An arginine on a loop of the target, a two-component response regulator from Rhizobium, meets the starting antibody Fv in two ways: it rests against a heavy-chain tryptophan and forms a salt bridge with a heavy-chain glutamate. The light chain covers neighboring helices and loops. All structures and outcomes here are computed predictions, with no binding measured.

Target: MQRPFSFAGRFYLIVEDEYLAASSMVMALEDAGAEVAGPVSNVAGALKLVSERASKFEAAILDINLRGTMAHPAAERLAEEGIPFVVVTGYDCGSVPEPFSMMPCLNKPCDEQELLTVLAGLPVRRRPGLHRSI

Starting design: VH: QVQLQQWGAGLLKPSETLSLTCAVYGGSLSGDWWSWIRQPPGKGLEWIGEIDHSGRTNYNPSLKSRVTMSVDTSKNQFSLKVSSVTAADTAVYFCARGNDDVGGMDVWGKGTTVTVSS VL: QSVLTQPPSASGTPGQRVSISCSGSSSIIRRILVWWYQQLPGTAPKLLIFFDDDRPSGVPDRFSGSKSGTSASLAISGLRSEDEADYYCAAEDFKRRMWVFGTGTKVTVL

Folding the sequences together gives this model.
Amino acid sequence: MQRPFSFAGRFYLIVEDEYLAASSMVMALEDAGAEVAGPVSNVAGALKLVSERASKFEAAILDINLRGTMAHPAAERLAEEGIPFVVVTGYDCGSVPEPFSMMPCLNKPCDEQELLTVLAGLPVRRRPGLHRSI
Amino acid sequence: QVQLQQWGAGLLKPSETLSLTCAVYGGSLSGDWWSWIRQPPGKGLEWIGEIDHSGRTNYNPSLKSRVTMSVDTSKNQFSLKVSSVTAADTAVYFCARGNDDVGGMDVWGKGTTVTVSS
Amino acid sequence: QSVLTQPPSASGTPGQRVSISCSGSSSIIRRILVWWYQQLPGTAPKLLIFFDDDRPSGVPDRFSGSKSGTSASLAISGLRSEDEADYYCAAEDFKRRMWVFGTGTKVTVL
């Protein structure tokens, strides 16, 4: 039996330094019933939130350029923790560099429905019994 | 390791332009953002703006129309100008390093007292 | 404009634990990172806590940051006379692309 995807009670990380994009994403997720960490505007802040809350995050939204710094370390840490993510960019998604080219990608500005559809299509994080030792 | 020294005129008349300079020692301007913060007597802290080594800026919107920041990479310095000052601009002014590794202001200058006569 | 609200004062005797709260609009503190600054009388502020609960090198572990619900807190354990200072929380206001400081708390050591 197929169950409709629900954002309710799911926890998302937003890594984005631009207000309009970040605000739109927060509103879309919260209106859908999700919880949000961020937005964080830099790589170091993103790494902090991942280190604290890795087991809680369903997925992340990651801008590839944060205040002039590329987001590679954040992408690497998300992959290490098994947290799926969507790349957002002001440039053509077809031209994003690795490792970002291997991920779902959205061009800014993206609408709220498009964002939610992509997030709902990400791999679902499974929670083994008592722990996240895997 | 990084130290900030700041200077500028401390006594101004209304309508003059406040001009302050901050020199960076023990580090480079690149890689970080550099801020000015002010504190009126007996009051809290107010962030004025920030600049990076390439001259990109973000200003407090309430001050943006009167504020200009600049950087001089050859001297390893950054500067603040506030035009059309009034008594409300009387404050201690601090420069600070916005260190990207901590996301906040981790090194501060000692402050410059600026008084605008009434 | 966003406001980060702190109690105007807090006090304790030497050796006690003092906590200072920092709250913003609605759910903002829950989502974003918080910084804390110490300002000793007549001096510049000093970064005390970053990213909610990390300490810069040289800051004693009796200073700790935490976050619960919609409020952030700074705790000073083992209170000393040299801890008498003003304390400010801070956060980014993403809408205005600016730093916002809290209203400040004066800690008095009795």

Numbering is sequential along each chain. Binder residues are marked heavy or light, and all others belong to the target. Each variant is built on and compared with the reference, the best design so far.

## Light R31F

Problem: Light R31, in CDR-L1, forms a salt bridge with E30, lies against V26 and V36, and shares a backbone hydrogen bond with G38. What happens with phenylalanine here?

Solution: The predicted effect is negative, and the start remains the reference. The variant cannot be placed with confidence, so its contacts are unknown. Losing the charge that pairs with E30 is a plausible cause.

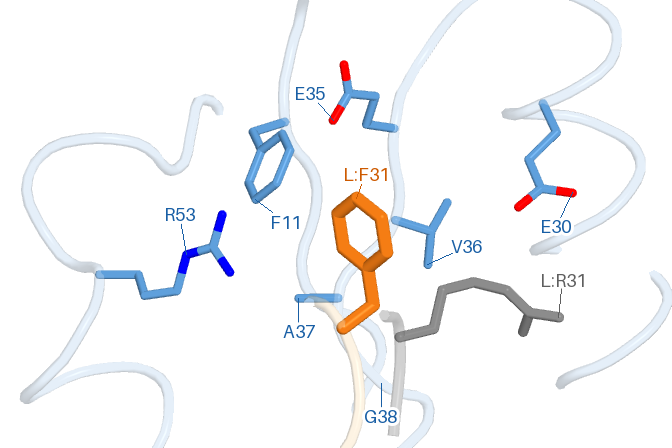
Light R31F is shown with the old side chain in gray, the new one in orange, and target residues including E30, V36 and G38 in blue. These views use one predicted model apiece and draw its polar contacts as dashes; the text goes by what most predictions agree on, which may be fewer bonds.

## Light K95T

Problem: Light K95, in CDR-L3, leans on the helix residue Y19. How does a shorter, uncharged threonine fare?

Solution: It outperforms lysine in silico, and this variant becomes the reference. Threonine leaves Y19 and just grazes S23, suggesting that a compact polar group suits this spot beside the helix.

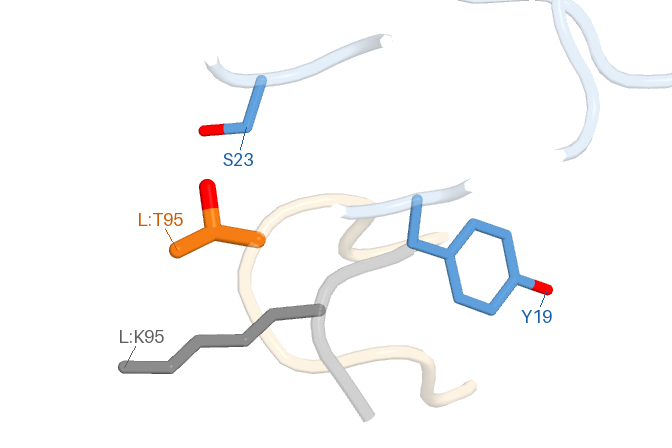
Light K95T is shown with target Y19 and S23.

## Light T95L

Problem: Light T95 only brushes S23. What does the larger, nonpolar leucine do?

Solution: The calculation strongly disfavors it, so threonine stays. No reliable binding arrangement emerges. Leucine may be too bulky here, and it offers the serine hydroxyl no partner.

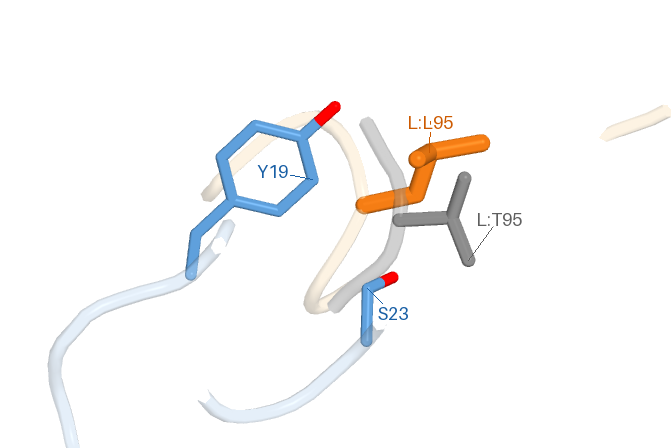
Light T95L appears beside target Y19 and S23.

## Light R97P

Problem: Light R97, in CDR-L3, rests on Y19. What follows from a swap to proline?

Solution: The swap is predicted to be neutral and is not kept. Proline still meets Y19, while light F94 trades V40 for A22. The Y19 contact apparently does not require a positive charge.

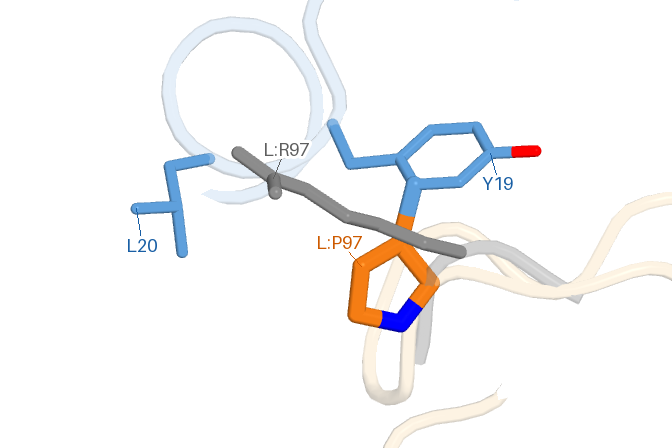
Light R97P is drawn with target Y19 and L20.

## Heavy D101F

Problem: Heavy D101, in CDR-H3, makes glancing contact with A44. How does phenylalanine compare?

Solution: It underperforms in silico and is dropped. The modelled placement is too uncertain for contacts to explain why.

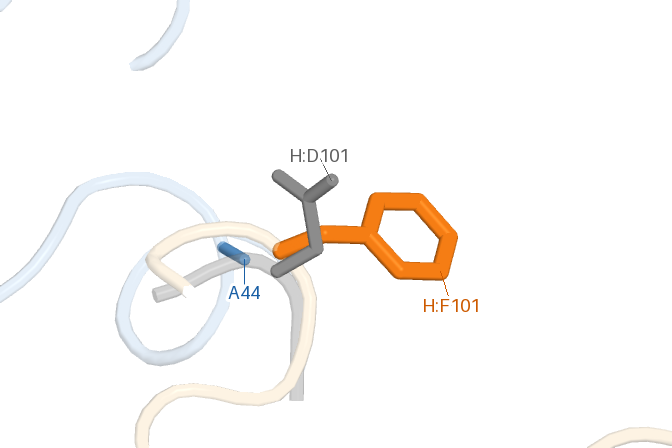
Heavy D101F is shown near target A44.

## Light R97Q and light M98V

Problem: In CDR-L3, light R97 touches Y19, while light M98 has no consistent target contact. What do glutamine and valine do together?

Solution: The modelled interface improves, and both swaps enter the reference. Light Q97 stays against Y19, light V98 still lacks a regular partner, and light F94 gains A22. The loop may settle better against the helix, but neither swap can be credited alone.

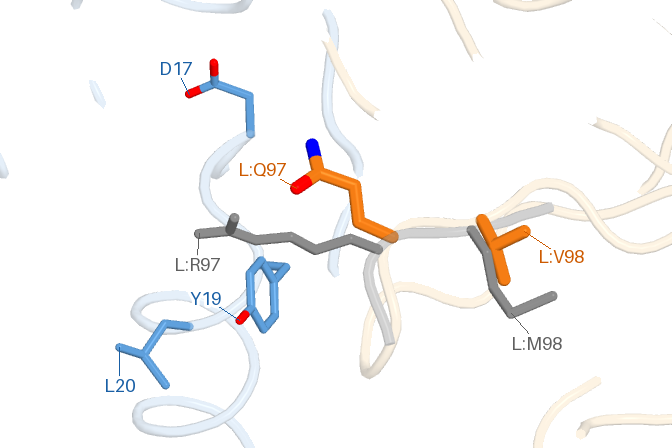
Light R97Q and light M98V appear with target D17, Y19 and L20.

## Heavy W33Y

Problem: Heavy W33, in CDR-H1, lies against R67 and hydrogen bonds to its backbone. What changes with tyrosine?

Solution: The swap is predicted to be deleterious, so tryptophan remains. Tyrosine keeps the packing but loses the hydrogen bond, and a new salt bridge from light E92 to R67 apparently does not compensate. Tryptophan probably suits the site because its indole supplies both a broad face and a well-placed donor.

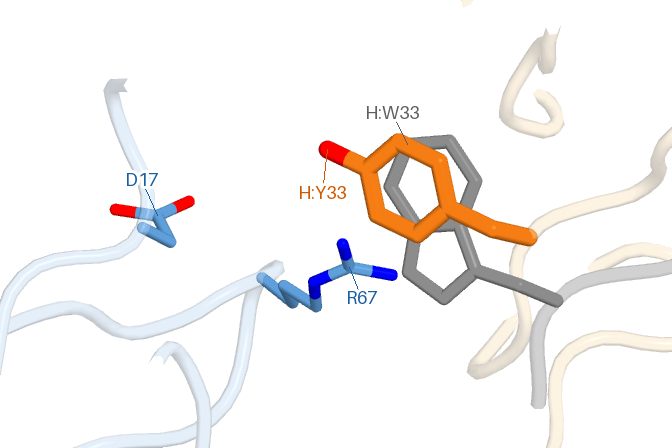
Heavy W33Y is drawn with target D17 and R67.

## Light T95D

Problem: Light T95 sits at the edge of contact with S23. What is the effect of aspartate?

Solution: The predicted effect is strongly positive, giving a new reference. Light D95 hydrogen bonds to S23, and light E92 now packs against Y19. A carboxylate on a short side chain seems well placed to accept the serine's hydrogen bond.

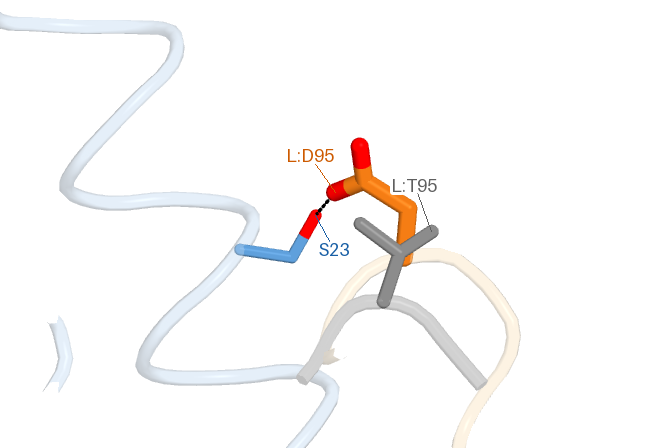
Light T95D is shown beside target S23.

## Light R30D and light Q97L

Problem: Light R30, in CDR-L1, skims R53, and light Q97 contacts Y19 and L20. How do aspartate and leucine fare as a pair?

Solution: The modelled interface deteriorates sharply, and neither swap is kept. Light L97 retains both contacts, and light D30 makes a backbone hydrogen bond to R53. However, light R31 loses its V36 packing and G38 hydrogen bond, and heavy W33 loses its bond to R67. These losses may explain the result, though the responsible swap is not isolated.

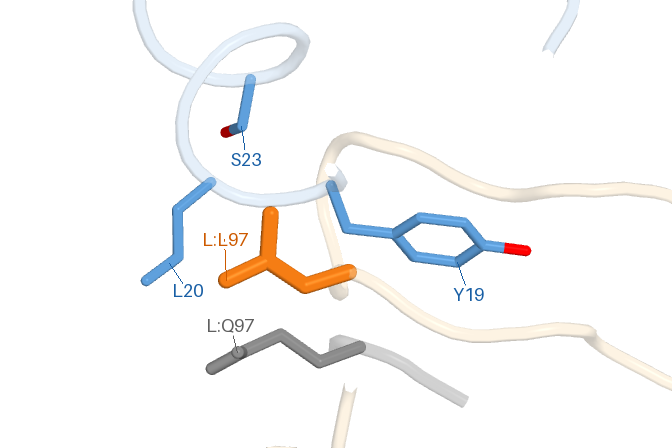
Light Q97L appears with target Y19, L20 and S23.

## Heavy D100L and light I32V

Problem: Heavy D100, in CDR-H3, forms a salt bridge with R67, while light I32, in CDR-L1, grazes G38 and P39. What happens when they become leucine and valine?

Solution: The pair is favored by the calculation and carried forward. Heavy L100 packs against R67, light V32 keeps the same faint contacts, and light R31 loses a hydrogen bond to G38. With heavy E50 already pairing with the arginine's charge, nonpolar packing may be more useful than a second acid, although the two swaps' effects cannot be separated.

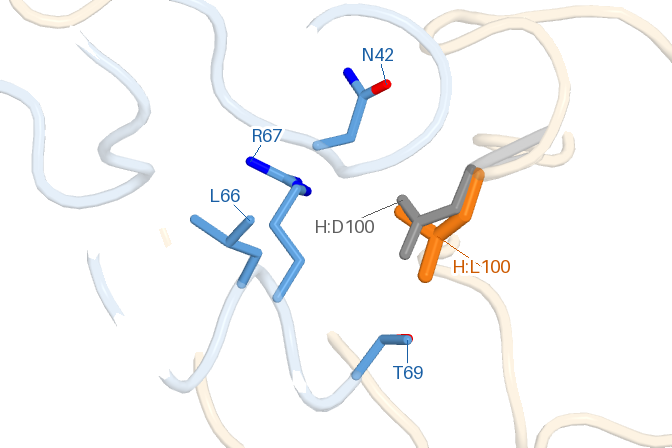
Heavy D100L is drawn with target N42, L66, R67 and T69.

## Heavy G103Q

Problem: Heavy G103, in CDR-H3, scarcely reaches N42. What does a glutamine side chain do here?

Solution: The predicted effect is negative, and glycine stays. Glutamine hydrogen bonds to S41 and N42, heavy L100 gains a backbone bond to N42, and light L33 picks up V40. These gains do not explain the outcome. The loop may need glycine's flexibility or small size.

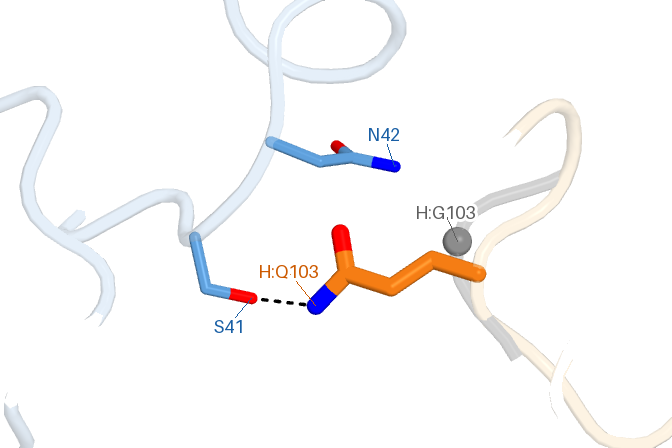
Heavy G103Q is shown with target S41 and N42.

## Heavy N58Q

Problem: Heavy N58, in CDR-H2, brushes R67. How does glutamine, one carbon longer, compare?

Solution: The calculation rates the two about equal, leaving the reference unchanged. Glutamine meets Y19 and hydrogen bonds to the backbones of D17 and Y19. Other heavy-chain contacts form too, but R67 loses its bond to heavy W33 and its packing with heavy L100. Gains and losses plausibly cancel.

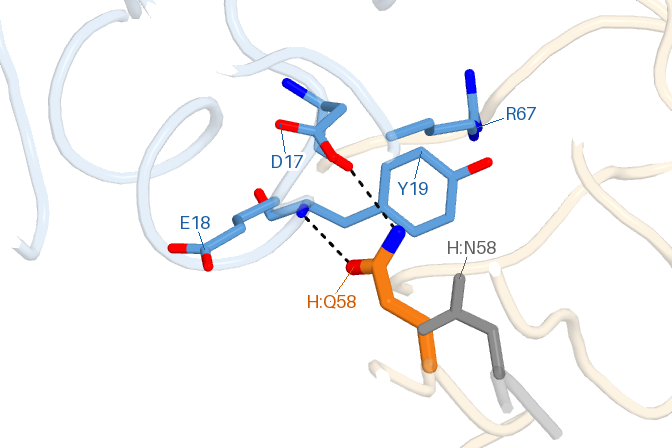
Heavy N58Q appears with target D17, Y19 and R67.

## Light F94W

Problem: Light F94, in CDR-L3, nestles among Y19, A22 and P39. What comes of a swap to tryptophan?

Solution: The variant underperforms in silico and is set aside. Tryptophan keeps those partners, adds D17 and S41, and hydrogen bonds to the P39 backbone, while light E92 loses its packing on Y19. The larger ring may disturb its neighbors' fit.

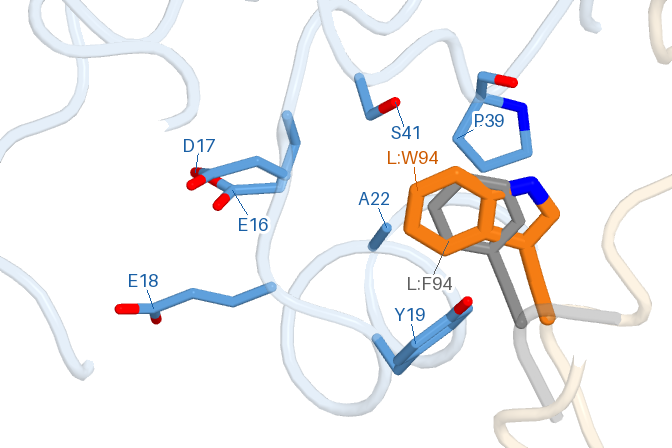
Light F94W is drawn with target residues including Y19, A22, P39 and S41.

## Light D95Y

Problem: Light D95 hydrogen bonds to S23. How does tyrosine behave in its place?

Solution: It is predicted to be highly deleterious, so aspartate stays. The binder shifts on the target, and tyrosine only skims S23, V26 and E30, without the hydrogen bond. Together with lysine, threonine and leucine, this points to a preference for short, polar side chains.

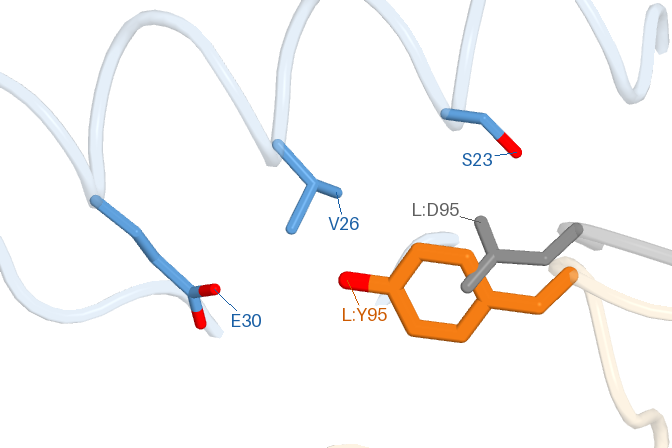
Light D95Y is shown with target S23, V26 and E30.

## Light L33T

Problem: Light L33, in CDR-L1, sits against G45 and L49 on a target helix. What does threonine do there?

Solution: The swap is strongly disfavored by the calculation, and leucine is retained. Threonine touches L49 but loses G45. It is probably too short and polar to cover this nonpolar patch.

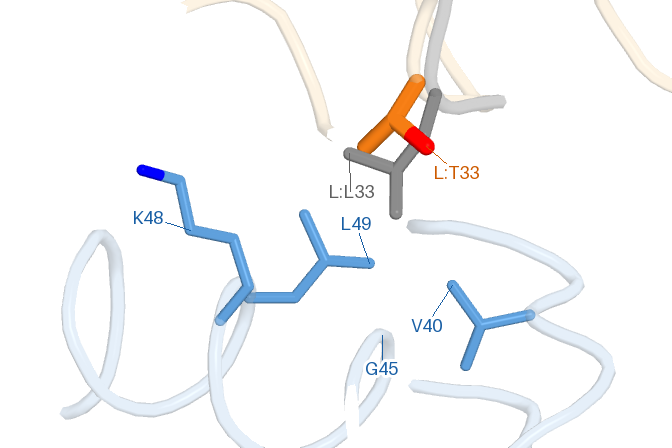
Light L33T appears with target V40, G45, K48 and L49.

## What the predictions favor

The best design carries heavy D100L and light I32V, K95D, R97Q and M98V. It far outperforms the start in silico, and its interface is predicted with confidence.

Final design: VH: QVQLQQWGAGLLKPSETLSLTCAVYGGSLSGDWWSWIRQPPGKGLEWIGEIDHSGRTNYNPSLKSRVTMSVDTSKNQFSLKVSSVTAADTAVYFCARGNLDVGGMDVWGKGTTVTVSS VL: QSVLTQPPSASGTPGQRVSISCSGSSSIIRRVLVWWYQQLPGTAPKLLIFFDDDRPSGVPDRFSGSKSGTSASLAISGLRSEDEADYYCAAEDFDRQVWVFGTGTKVTVL

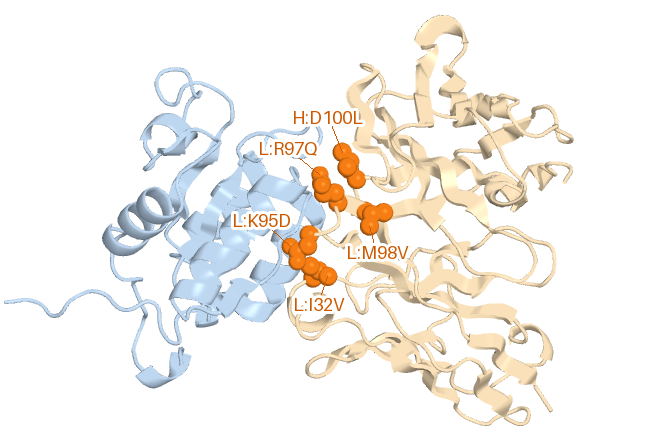
The whole final complex shows the target in pale blue, the binder in pale orange, and side chains that differ from the start as orange spheres.

Around target R67, the predictions favor tryptophan at heavy 33 for packing and a backbone hydrogen bond, alongside an acid at heavy 50. Leucine at heavy 100 completes the group, though it is tested only together with light V32.

Along the helix bearing Y19 and S23, they favor phenylalanine at light 94 and a short hydrogen bond acceptor at light 95, with aspartate the best tried. Light E92 bonds to Y19 and S41. Light 97 reaches Y19 with several side chains, and glutamine is favored there in combination with light V98.

In CDR-L1, the modelled preference is for arginine at light 31, opposite E30, and leucine at light 33, over G45 and L49. Nearby, light F51 packs against that same helix, and light D53 and D54 pair with target K48, although no variant tests these positions.

The predictions argue against bulky residues at light 95, a larger ring at light 94, phenylalanine at heavy 101 and glutamine at heavy 103. Extra contacts alone do not reliably improve predicted binding to this target, so match each side chain to its local surface while preserving the contacts around R67, Y19, E30 and L49.